# Mutating an antibody Fv against a Streptomyces XRE family regulator

The target is a DNA-binding XRE family transcriptional regulator from Streptomyces.

Target sequence: MTERVKARIHVRRSLPEPALRVALRKRAGLTQKELAEILGVDRTAIAHWEAGRRTPDGSRLDDYAEALEACKDAT

Starting Fv, numbered sequentially along each chain: VH: QVQLVESGGGVVQPGRSLRLSCASSGFPAGFYYMHWVRQPPGKGLEWVAFIRKFKDTQYYSDSVKGRFTISRDNSKNTVYLQMNSLRAEDTALYYCARERPDKDGKLYMDYWGQGTLVTVSS VL: EIVLTQSPSSLSASVQDRVTITCRASQVIDDDLAWFQQKPGKAPKLLIYAASNLYSGVPSRFRGSGSGTDFTLTISSLQPEDFATYYCQQSYSYPWTFGGGTKVDIK

Predicted starting complex, target first:
């Protein structure tokens, strides 16, 4: 088991509604491409999640929820 | 364009403290794992610490654990390394580096600063 | 801690030579290995990540190969700007570690 895995904290998250996902990303000044870079996914995954067509699962759900929370604090 | 600039290095006596800064521009540092890596003069690279993206969870190499603290101020887009109880073996050029995943989740350190020199001597 | 052993520690080569540098890990690290180039007085620059992925903007004469424990960096036609020290680095487990370096001198 790697030390990186030990440093991660498992977080149970629900996502805001798709329209709020878009608004939070834009508030932080991020493009879909930049958010995809941050999360280690293809840009099309962000587009699908923001449209409500797909929902991320597992660690991607947690990572996305954390990124959206961080967007609330961005200035 | 992505840029990292370290500062705060200098010459200090053993047992003293220094605080290093890594000022970032072109990306939100709070959204990435940020690392400190050091290089003693004429020697190889040694990983020192990271701070987690999004959260303030930290991890340290055994050689600095308990003496060094990594922290971040997102309002200044800056990462810090507080170095206490400095020893001669801490003498090194200190770099900060950004870690990101590629689109398949493979991790790498893509951008580094130019480093700030810390010399610990009597 | 995962030890990375690079060989050779130094070499001299002529422009247009093929140069091969090896990195051996003390345990299996899958493909979690990167290669960096460092010139005197400069920060390391990423060349290769995940053993074989060429980082954006790096010339195609650089190639990484290997997995598990044995890794190779190849420069297919050495250029004057390739004079540097090369380091391998594993990201399989913390502490992340670097190889001891390979200094490449241009004849």
């Amino acid at each position: 088991m790697t030390e990186r895995v030990k440093a991660r904290i498992h977080v149970r998250r629900s996502l805001p509604e798709p329209a709020l996902r878009v608004a939070l990303r834009k508030r932080a000044g991020l493009t879909q491409k930049e958010l995809a870079e941050i999360l280690g996914v293809d840009r099309t995954a962000i587009a699908h999640w923001e449209a409500g067509r797909r929902t991320p699962d597992g660690s991607r759900l947690d990572d996305y929820a954390e990124a959206l929370e961080a967007c609330k604090d961005a200035t | 364009q992505v840029q990292l600039v370290e500062s705060g290095g200098g010459v200090v006596q053993p047992g003293r403290s220094l605080r290093l800064s890594c000022a970032s521009s072109g990306f939100p540092a709070g959204f990435y794992y940020m690392h400190w890596v050091r290089q003693p003069p004429g020697k190889g690279l040694e990983w020192v610490a990271f701070i987690r993206k999004f959260k303030d969870t930290q991890y340290y190499s055994d050689s600095v654990k308990g003496r060094f603290t990594i922290s971040r101020d997102n309002s200044k887009n800056t990462v810090y390394l507080q170095m206490n109880s400095l020893r001669a073996e801490d003498t090194a050029l200190y770099y900060c580096a950004r870690e990101r995943p590629d689109k398949d989740g493979k991790l790498y350190m893509d951008y580094w600063g130019q480093g700030t020199l810390v010399t610990v001597s009597s | 801690e995962i030890v990375l052993t690079q060989s050779p520690s130094s070499l001299s080569a002529s422009v247009q030579d093929r140069v091969t540098i090896t990195c051996r890990a003390s345990q299996v690290i899958d493909d979690d290995l990167a290669w960096f180039q460092q010139k005197p007085g400069k920060a390391p620059k990423l060349l290769i990540y995940a053993a074989s992925n060429l980082y954006s903007g790096v010339p195609s004469r650089f190639r990484g190969s290997g997995s598990g424990t044995d890794f190779t960096l190849t420069i297919s036609s050495l250029q004057p700007e390739d004079f540097a020290t090369y380091y391998c680095q594993q990201s399989y487990s913390y502490p992340w570690t670097f190889g001891g370096g390979t200094k490449v001198d241009i004849k």

All structures and binding effects here come from computation, not measurement.

## Heavy-chain CDR2 and its neighbouring loops

What does heavy-chain F54S do to the starting design, our first baseline?

Result: Predicted binding is much weaker. F54 rests against target I38, E66, A67 and A70, a surface serine is probably too small to cover. The mutant cannot be placed reliably.

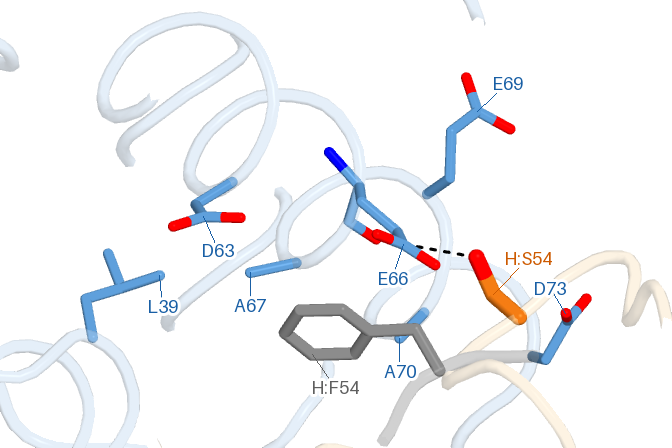
Heavy-chain F54S near target E66, A67 and A70, with the old side chain gray, the new one orange and target residues blue. In every panel, a dashed line is a polar contact in that particular model; the description keeps to bonds found in a majority of the models.

How do heavy-chain Y33F, Y59N and K103S fare together?

Result: They come out behind in the prediction. Position 33 loses contact with target R4, although N59 hydrogen-bonds to target E3 and the S103 backbone to target R60. New hydrogen bonds do not guarantee a gain.

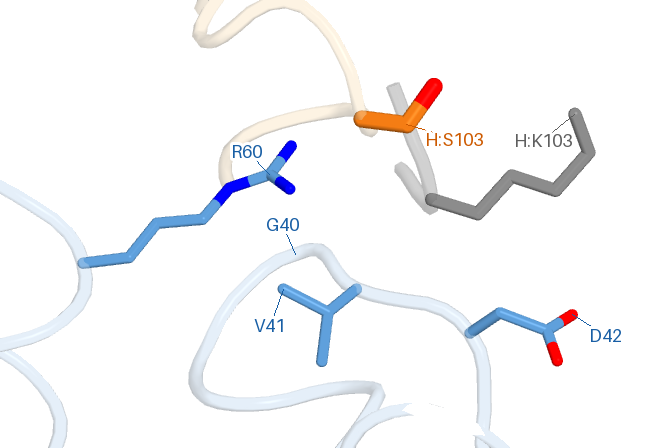
Heavy-chain K103S near target G40, V41, D42 and R60.

What about heavy-chain K55H, E99D and K103R?

Result: The modelled interface deteriorates sharply, leaving no dependable pose. In the baseline, E99 forms a salt bridge with target R4, while both lysines only graze the target. The blame cannot be divided among the mutations.

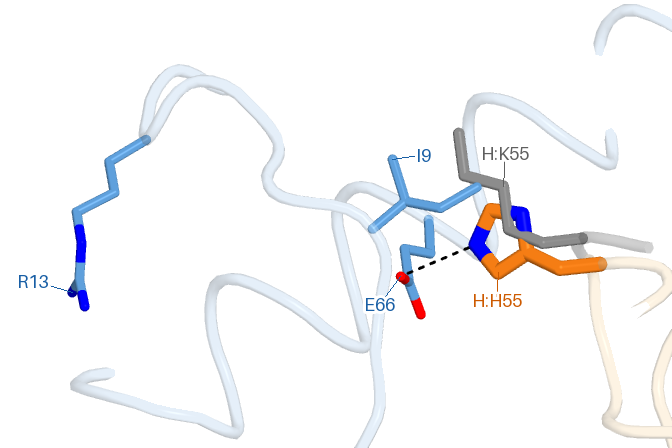
Heavy-chain K55H near target I9, R13 and E66.

What happens with heavy-chain K103L alone?

Result: Predicted affinity decreases. Lysine skims target G40, V41 and D42, whereas leucine settles against V41 and the binder shifts. That hydrophobic contact may come at the expense of the overall fit.

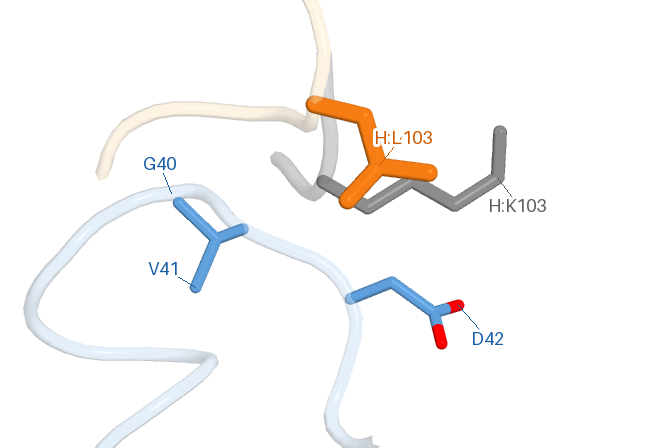
Heavy-chain K103L beside target G40, V41 and D42.

How does heavy-chain R52H compare?

Result: It is expected to hurt. The salt bridge to target E66 disappears, as do the polar links from heavy-chain Y32 and R98 to target E37. Mostly uncharged, histidine may suit this acidic neighbourhood less well.

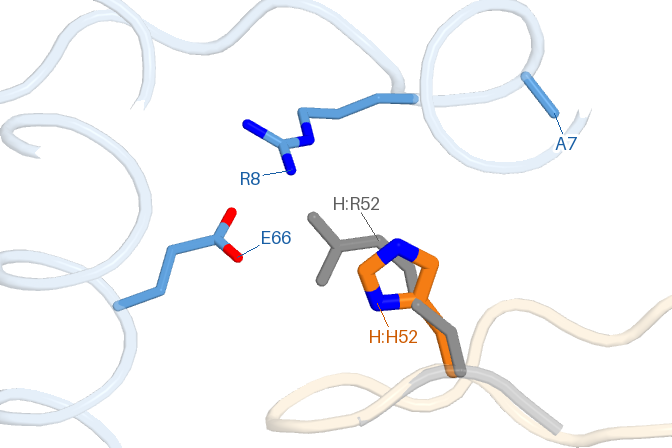
Heavy-chain R52H near target A7, R8 and E66.

What follows from heavy-chain F50G?

Result: Predicted binding is stronger, and this mutant becomes the baseline. Neither residue holds a lasting target contact, but heavy-chain P28 now meets target L30. The benefit seems indirect, and the contacts do not establish its cause.

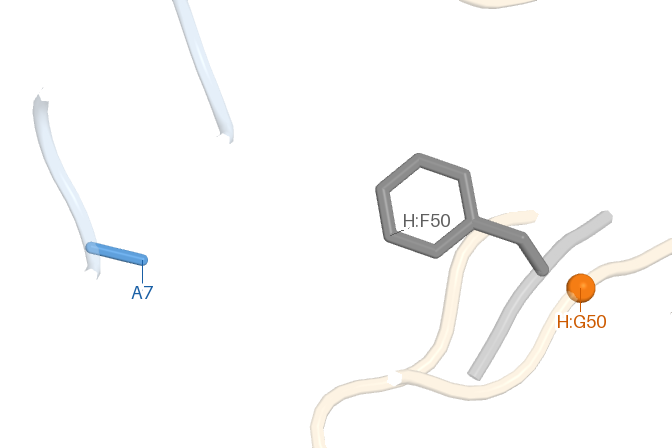
Heavy-chain F50G with target A7.

Do heavy-chain Y33W, F54Y and E99R change the picture?

Result: Predicted affinity is about level, so the baseline stays. Y54 keeps the ring's contacts and adds a hydrogen bond to target D63. Positions 33 and 99 leave target R4 for E3, which W33 brushes and R99 salt-bridges. Heavy-chain K53 loses its hydrogen bond to target I38, and heavy-chain P101 leaves target G40, so gains and losses may cancel.

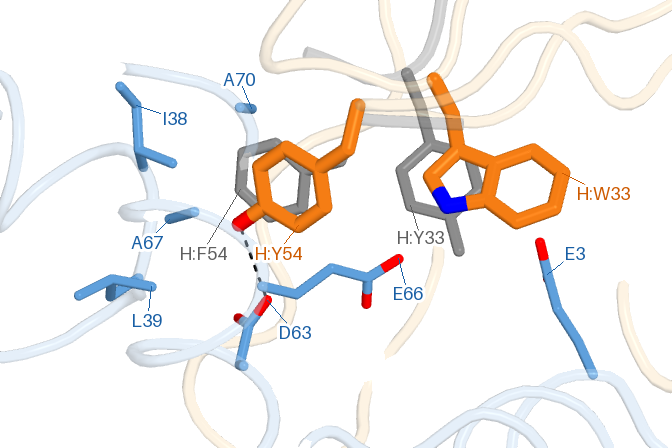
Heavy-chain F54Y and Y33W with target E3, I38, D63 and E66.

## Heavy-chain CDR1 and the light-chain loops

What does heavy-chain Y32P do?

Result: The mutant falls far behind in the prediction, with no trustworthy pose. Y32 hydrogen-bonds to target E37 and leans on I38. Proline lacks both the hydroxyl and the aromatic ring, and may also distort the loop.

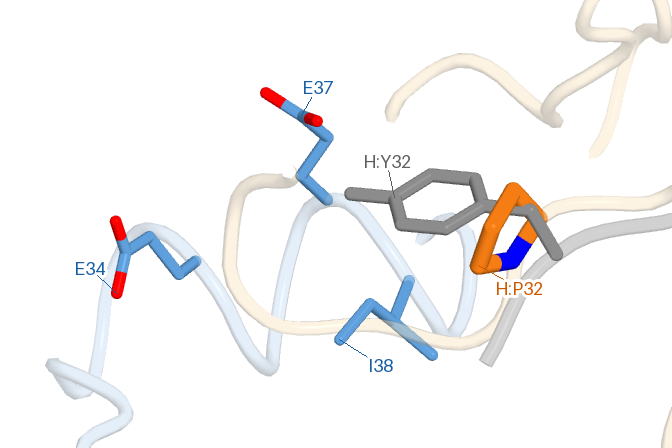
Heavy-chain Y32P, overlaid on the baseline pose, near target E34, E37 and I38.

How about heavy-chain Y32M with light-chain Y92M?

Result: Predicted affinity decreases steeply, and the binder's placement becomes uncertain. Methionine cannot replace Y32's hydrogen bond to target E37. In the baseline, light-chain Y92 bonds to target M1 backbone to backbone, and its mutation could also contribute.

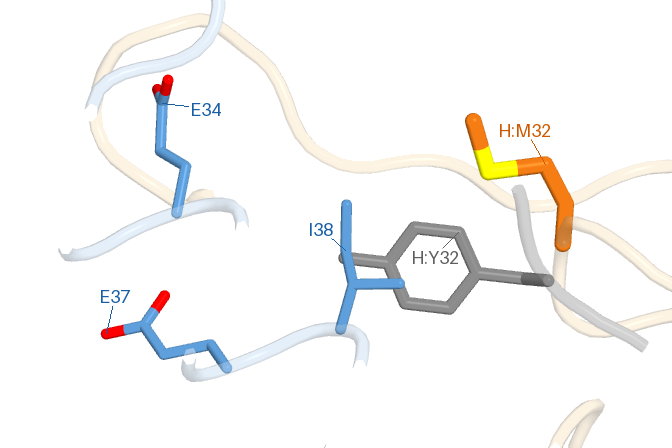
Heavy-chain Y32M near target E34, E37 and I38.

And heavy-chain Y32R?

Result: Predicted binding is far weaker, with no convincing pose. Arginine could in principle pair with target E37, but opposite charge appears insufficient. The substitutions here suggest a need for tyrosine's ring against target I38 together with its hydroxyl.

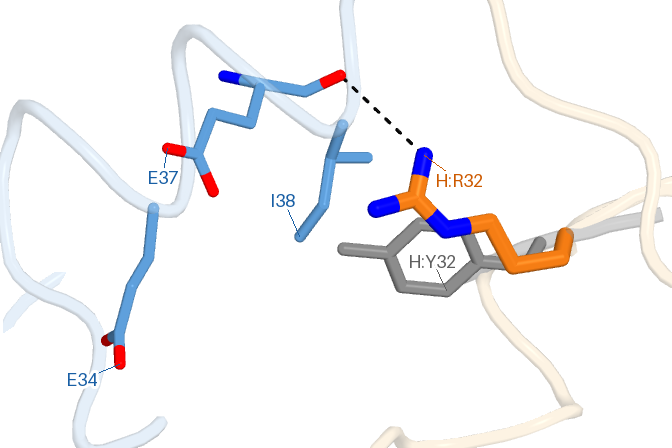
Heavy-chain Y32R near target E34, E37 and I38.

What comes of heavy-chain P28Q with light-chain D31K?

Result: The modelled interface improves, and both mutations join the baseline. Q28 trades proline's contact with target L30 for a hydrogen bond to the backbone of target A28. Heavy-chain Y32 gains packing against target E37, and heavy-chain P101 against target I38 and L39. Light-chain position 31 has no stable contact before or after, though an indirect contribution remains possible.

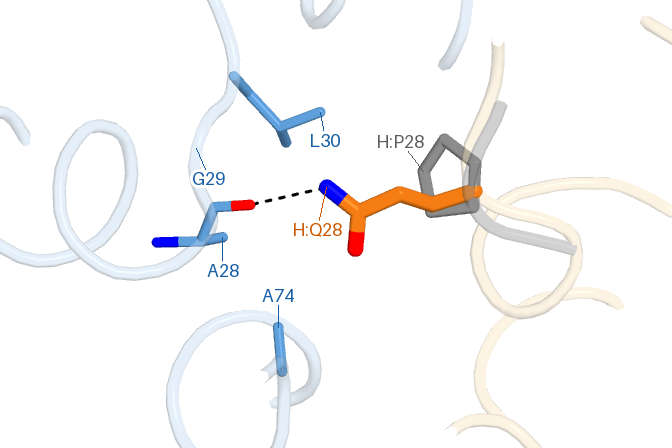
Heavy-chain P28Q near target A28, G29, L30 and A74.

## The heavy-chain loops along the target helices

What is the effect of heavy-chain R52K?

Result: Predicted binding hardly changes, and the baseline keeps arginine. R52 bridges to target E3 and E66 here, while lysine only brushes E66. Considering the histidine mutant too, positive charge may matter more than a particular salt bridge.

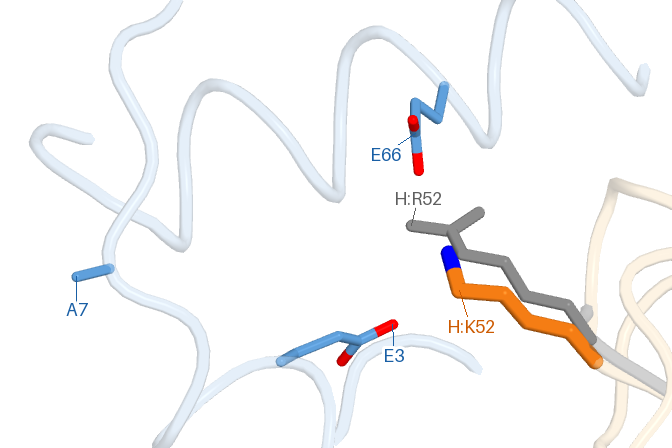
Heavy-chain R52K near target E3, A7 and E66.

How does heavy-chain F31A fare?

Result: It is expected to hurt badly, and no reliable pose emerges. F31 nestles among target L30, I38, A70, C71 and A74. Alanine probably leaves this hydrophobic patch unfilled.

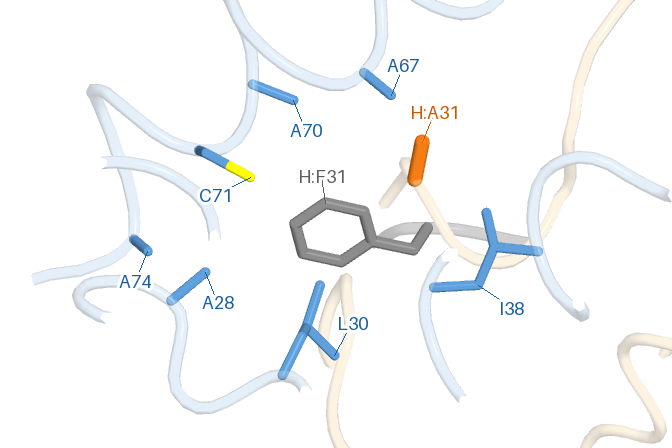
Heavy-chain F31A among target L30, I38, A70, C71 and A74.

What if heavy-chain F31A comes with heavy-chain R98S?

Result: This mutant also lands far behind in the prediction, its pose unresolved. It gives up both the ring and the arginine that bridges to target E37. Since F31A alone is so damaging, the cost of R98S remains unknown.

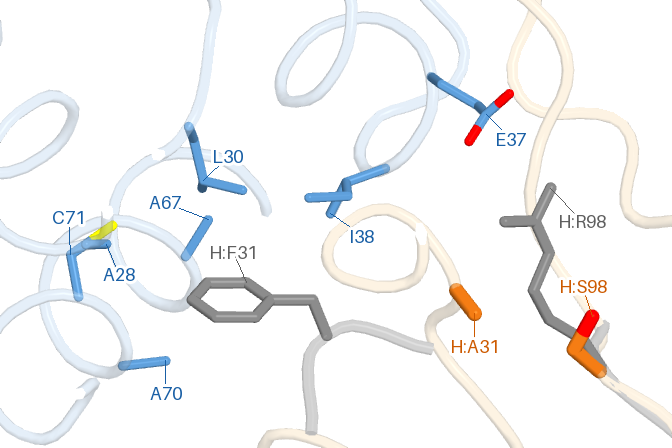
Heavy-chain F31A and R98S, overlaid on the baseline pose, near target L30, E37 and I38.

Where do heavy-chain G30I, K55T and Y108F lead?

Result: Predicted affinity increases, making this the baseline. Unlike glycine, I30 packs against target A70, plausibly extending the hydrophobic contact. T55 gives up lysine's salt bridge and merely grazes target E66, while position 108 still has no consistent contact. Heavy-chain Q28 gains a hydrogen bond to the target T75 backbone, though some packing against target E37 and L39 is lost. No single mutation can take the credit.

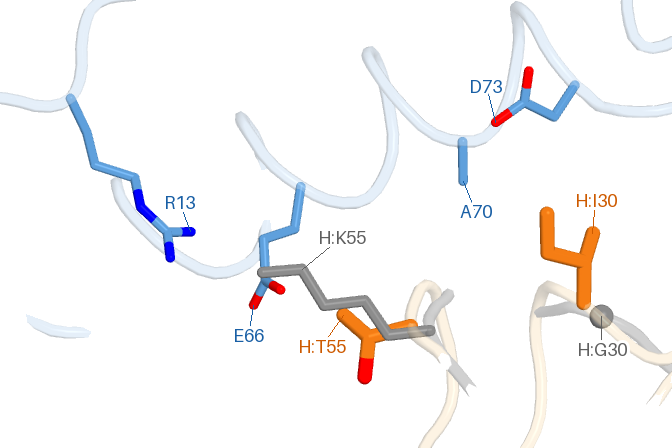
Heavy-chain K55T and G30I near target R13, E66, A70 and D73.

What does heavy-chain A29V do?

Result: The prediction is roughly a tie, and the mutation is not kept. Neither side chain steadily engages the target. Heavy-chain Q28 loses its bond to target T75, suggesting that bond is dispensable.

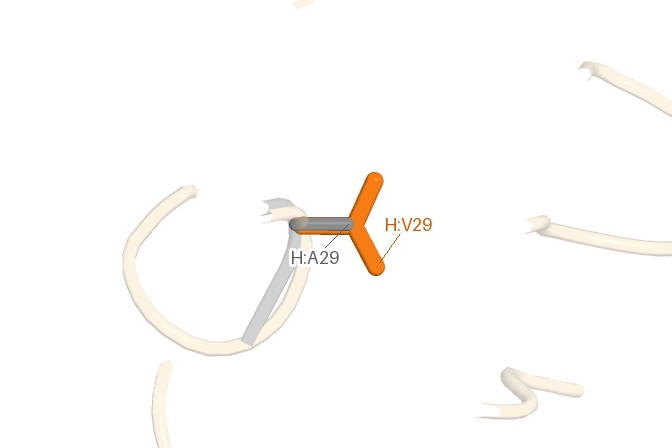
Heavy-chain A29V, with no target residue near enough to draw.

How do heavy-chain F31M, R98F and P101A perform together?

Result: The modelled interface deteriorates severely, and the binder finds no clear position. The mutations remove the ring on the hydrophobic patch, the charge facing target E37 and the proline against target I38 and G40. Any of these losses could matter.

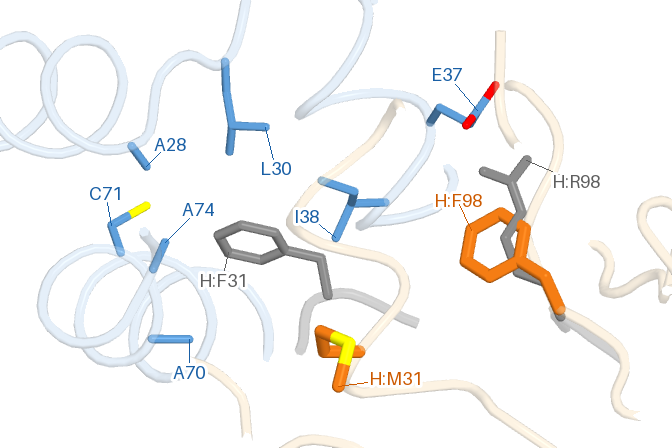
Heavy-chain F31M and R98F, overlaid on the baseline pose, near target L30, E37, I38 and C71.

What about heavy-chain K53R with light-chain Y94T?

Result: Predicted affinity is essentially unchanged, and the baseline stands. Arginine preserves lysine's salt bridge to target D63 and hydrogen bond to the target I38 backbone. Neither light-chain residue makes a persistent contact. Elsewhere, heavy-chain Q28 loses its bond to target T75, R100 its bridge to target E37, and P101 its contact with target G40.

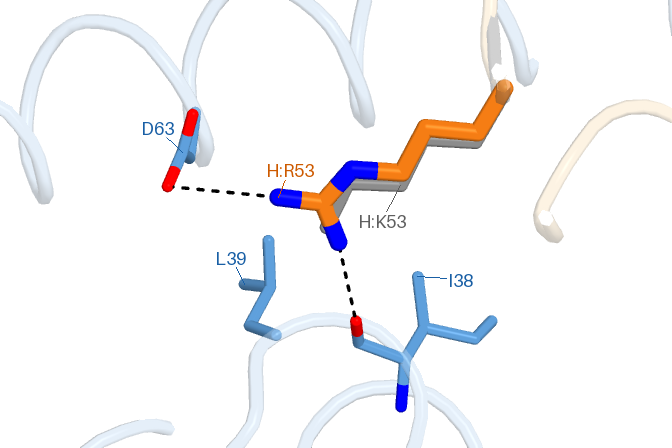
Heavy-chain K53R beside target I38, L39 and D63.

## The whole interface

The best design carries heavy-chain P28Q, G30I, F50G, K55T and Y108F with light-chain D31K. It comes out far ahead of the start in the prediction, with a confidently modelled interface.

Its sequence: VH: QVQLVESGGGVVQPGRSLRLSCASSGFQAIFYYMHWVRQPPGKGLEWVAGIRKFTDTQYYSDSVKGRFTISRDNSKNTVYLQMNSLRAEDTALYYCARERPDKDGKLFMDYWGQGTLVTVSS VL: EIVLTQSPSSLSASVQDRVTITCRASQVIDKDLAWFQQKPGKAPKLLIYAASNLYSGVPSRFRGSGSGTDFTLTISSLQPEDFATYYCQQSYSYPWTFGGGTKVDIK

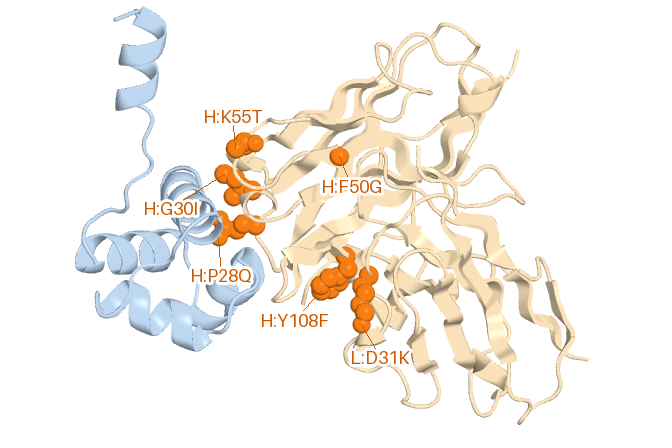
The final complex, with the target pale blue, the binder pale orange and side chains that differ from the start as orange spheres.

The predictions favor a heavy-chain aromatic core around target I38: phenylalanine at 31, tyrosine at 32 to reach target E37, and a ring at 54, where tyrosine appears tolerated. Heavy-chain I30 and P101 add nonpolar contacts nearby.

Around that core, they favor positive heavy-chain side chains facing target acids: arginine or lysine at 52 near E66 and at 53 near D63, with R98 and R100 retained opposite E37. Glycine at heavy-chain 50 is expected to help on its own, whereas the other kept mutations, including the backbone-binding Q28, are supported only in combination.

The predictions argue against shrinking heavy-chain F31 or F54, replacing Y32, or placing histidine at 52 or leucine at 103 on that chain.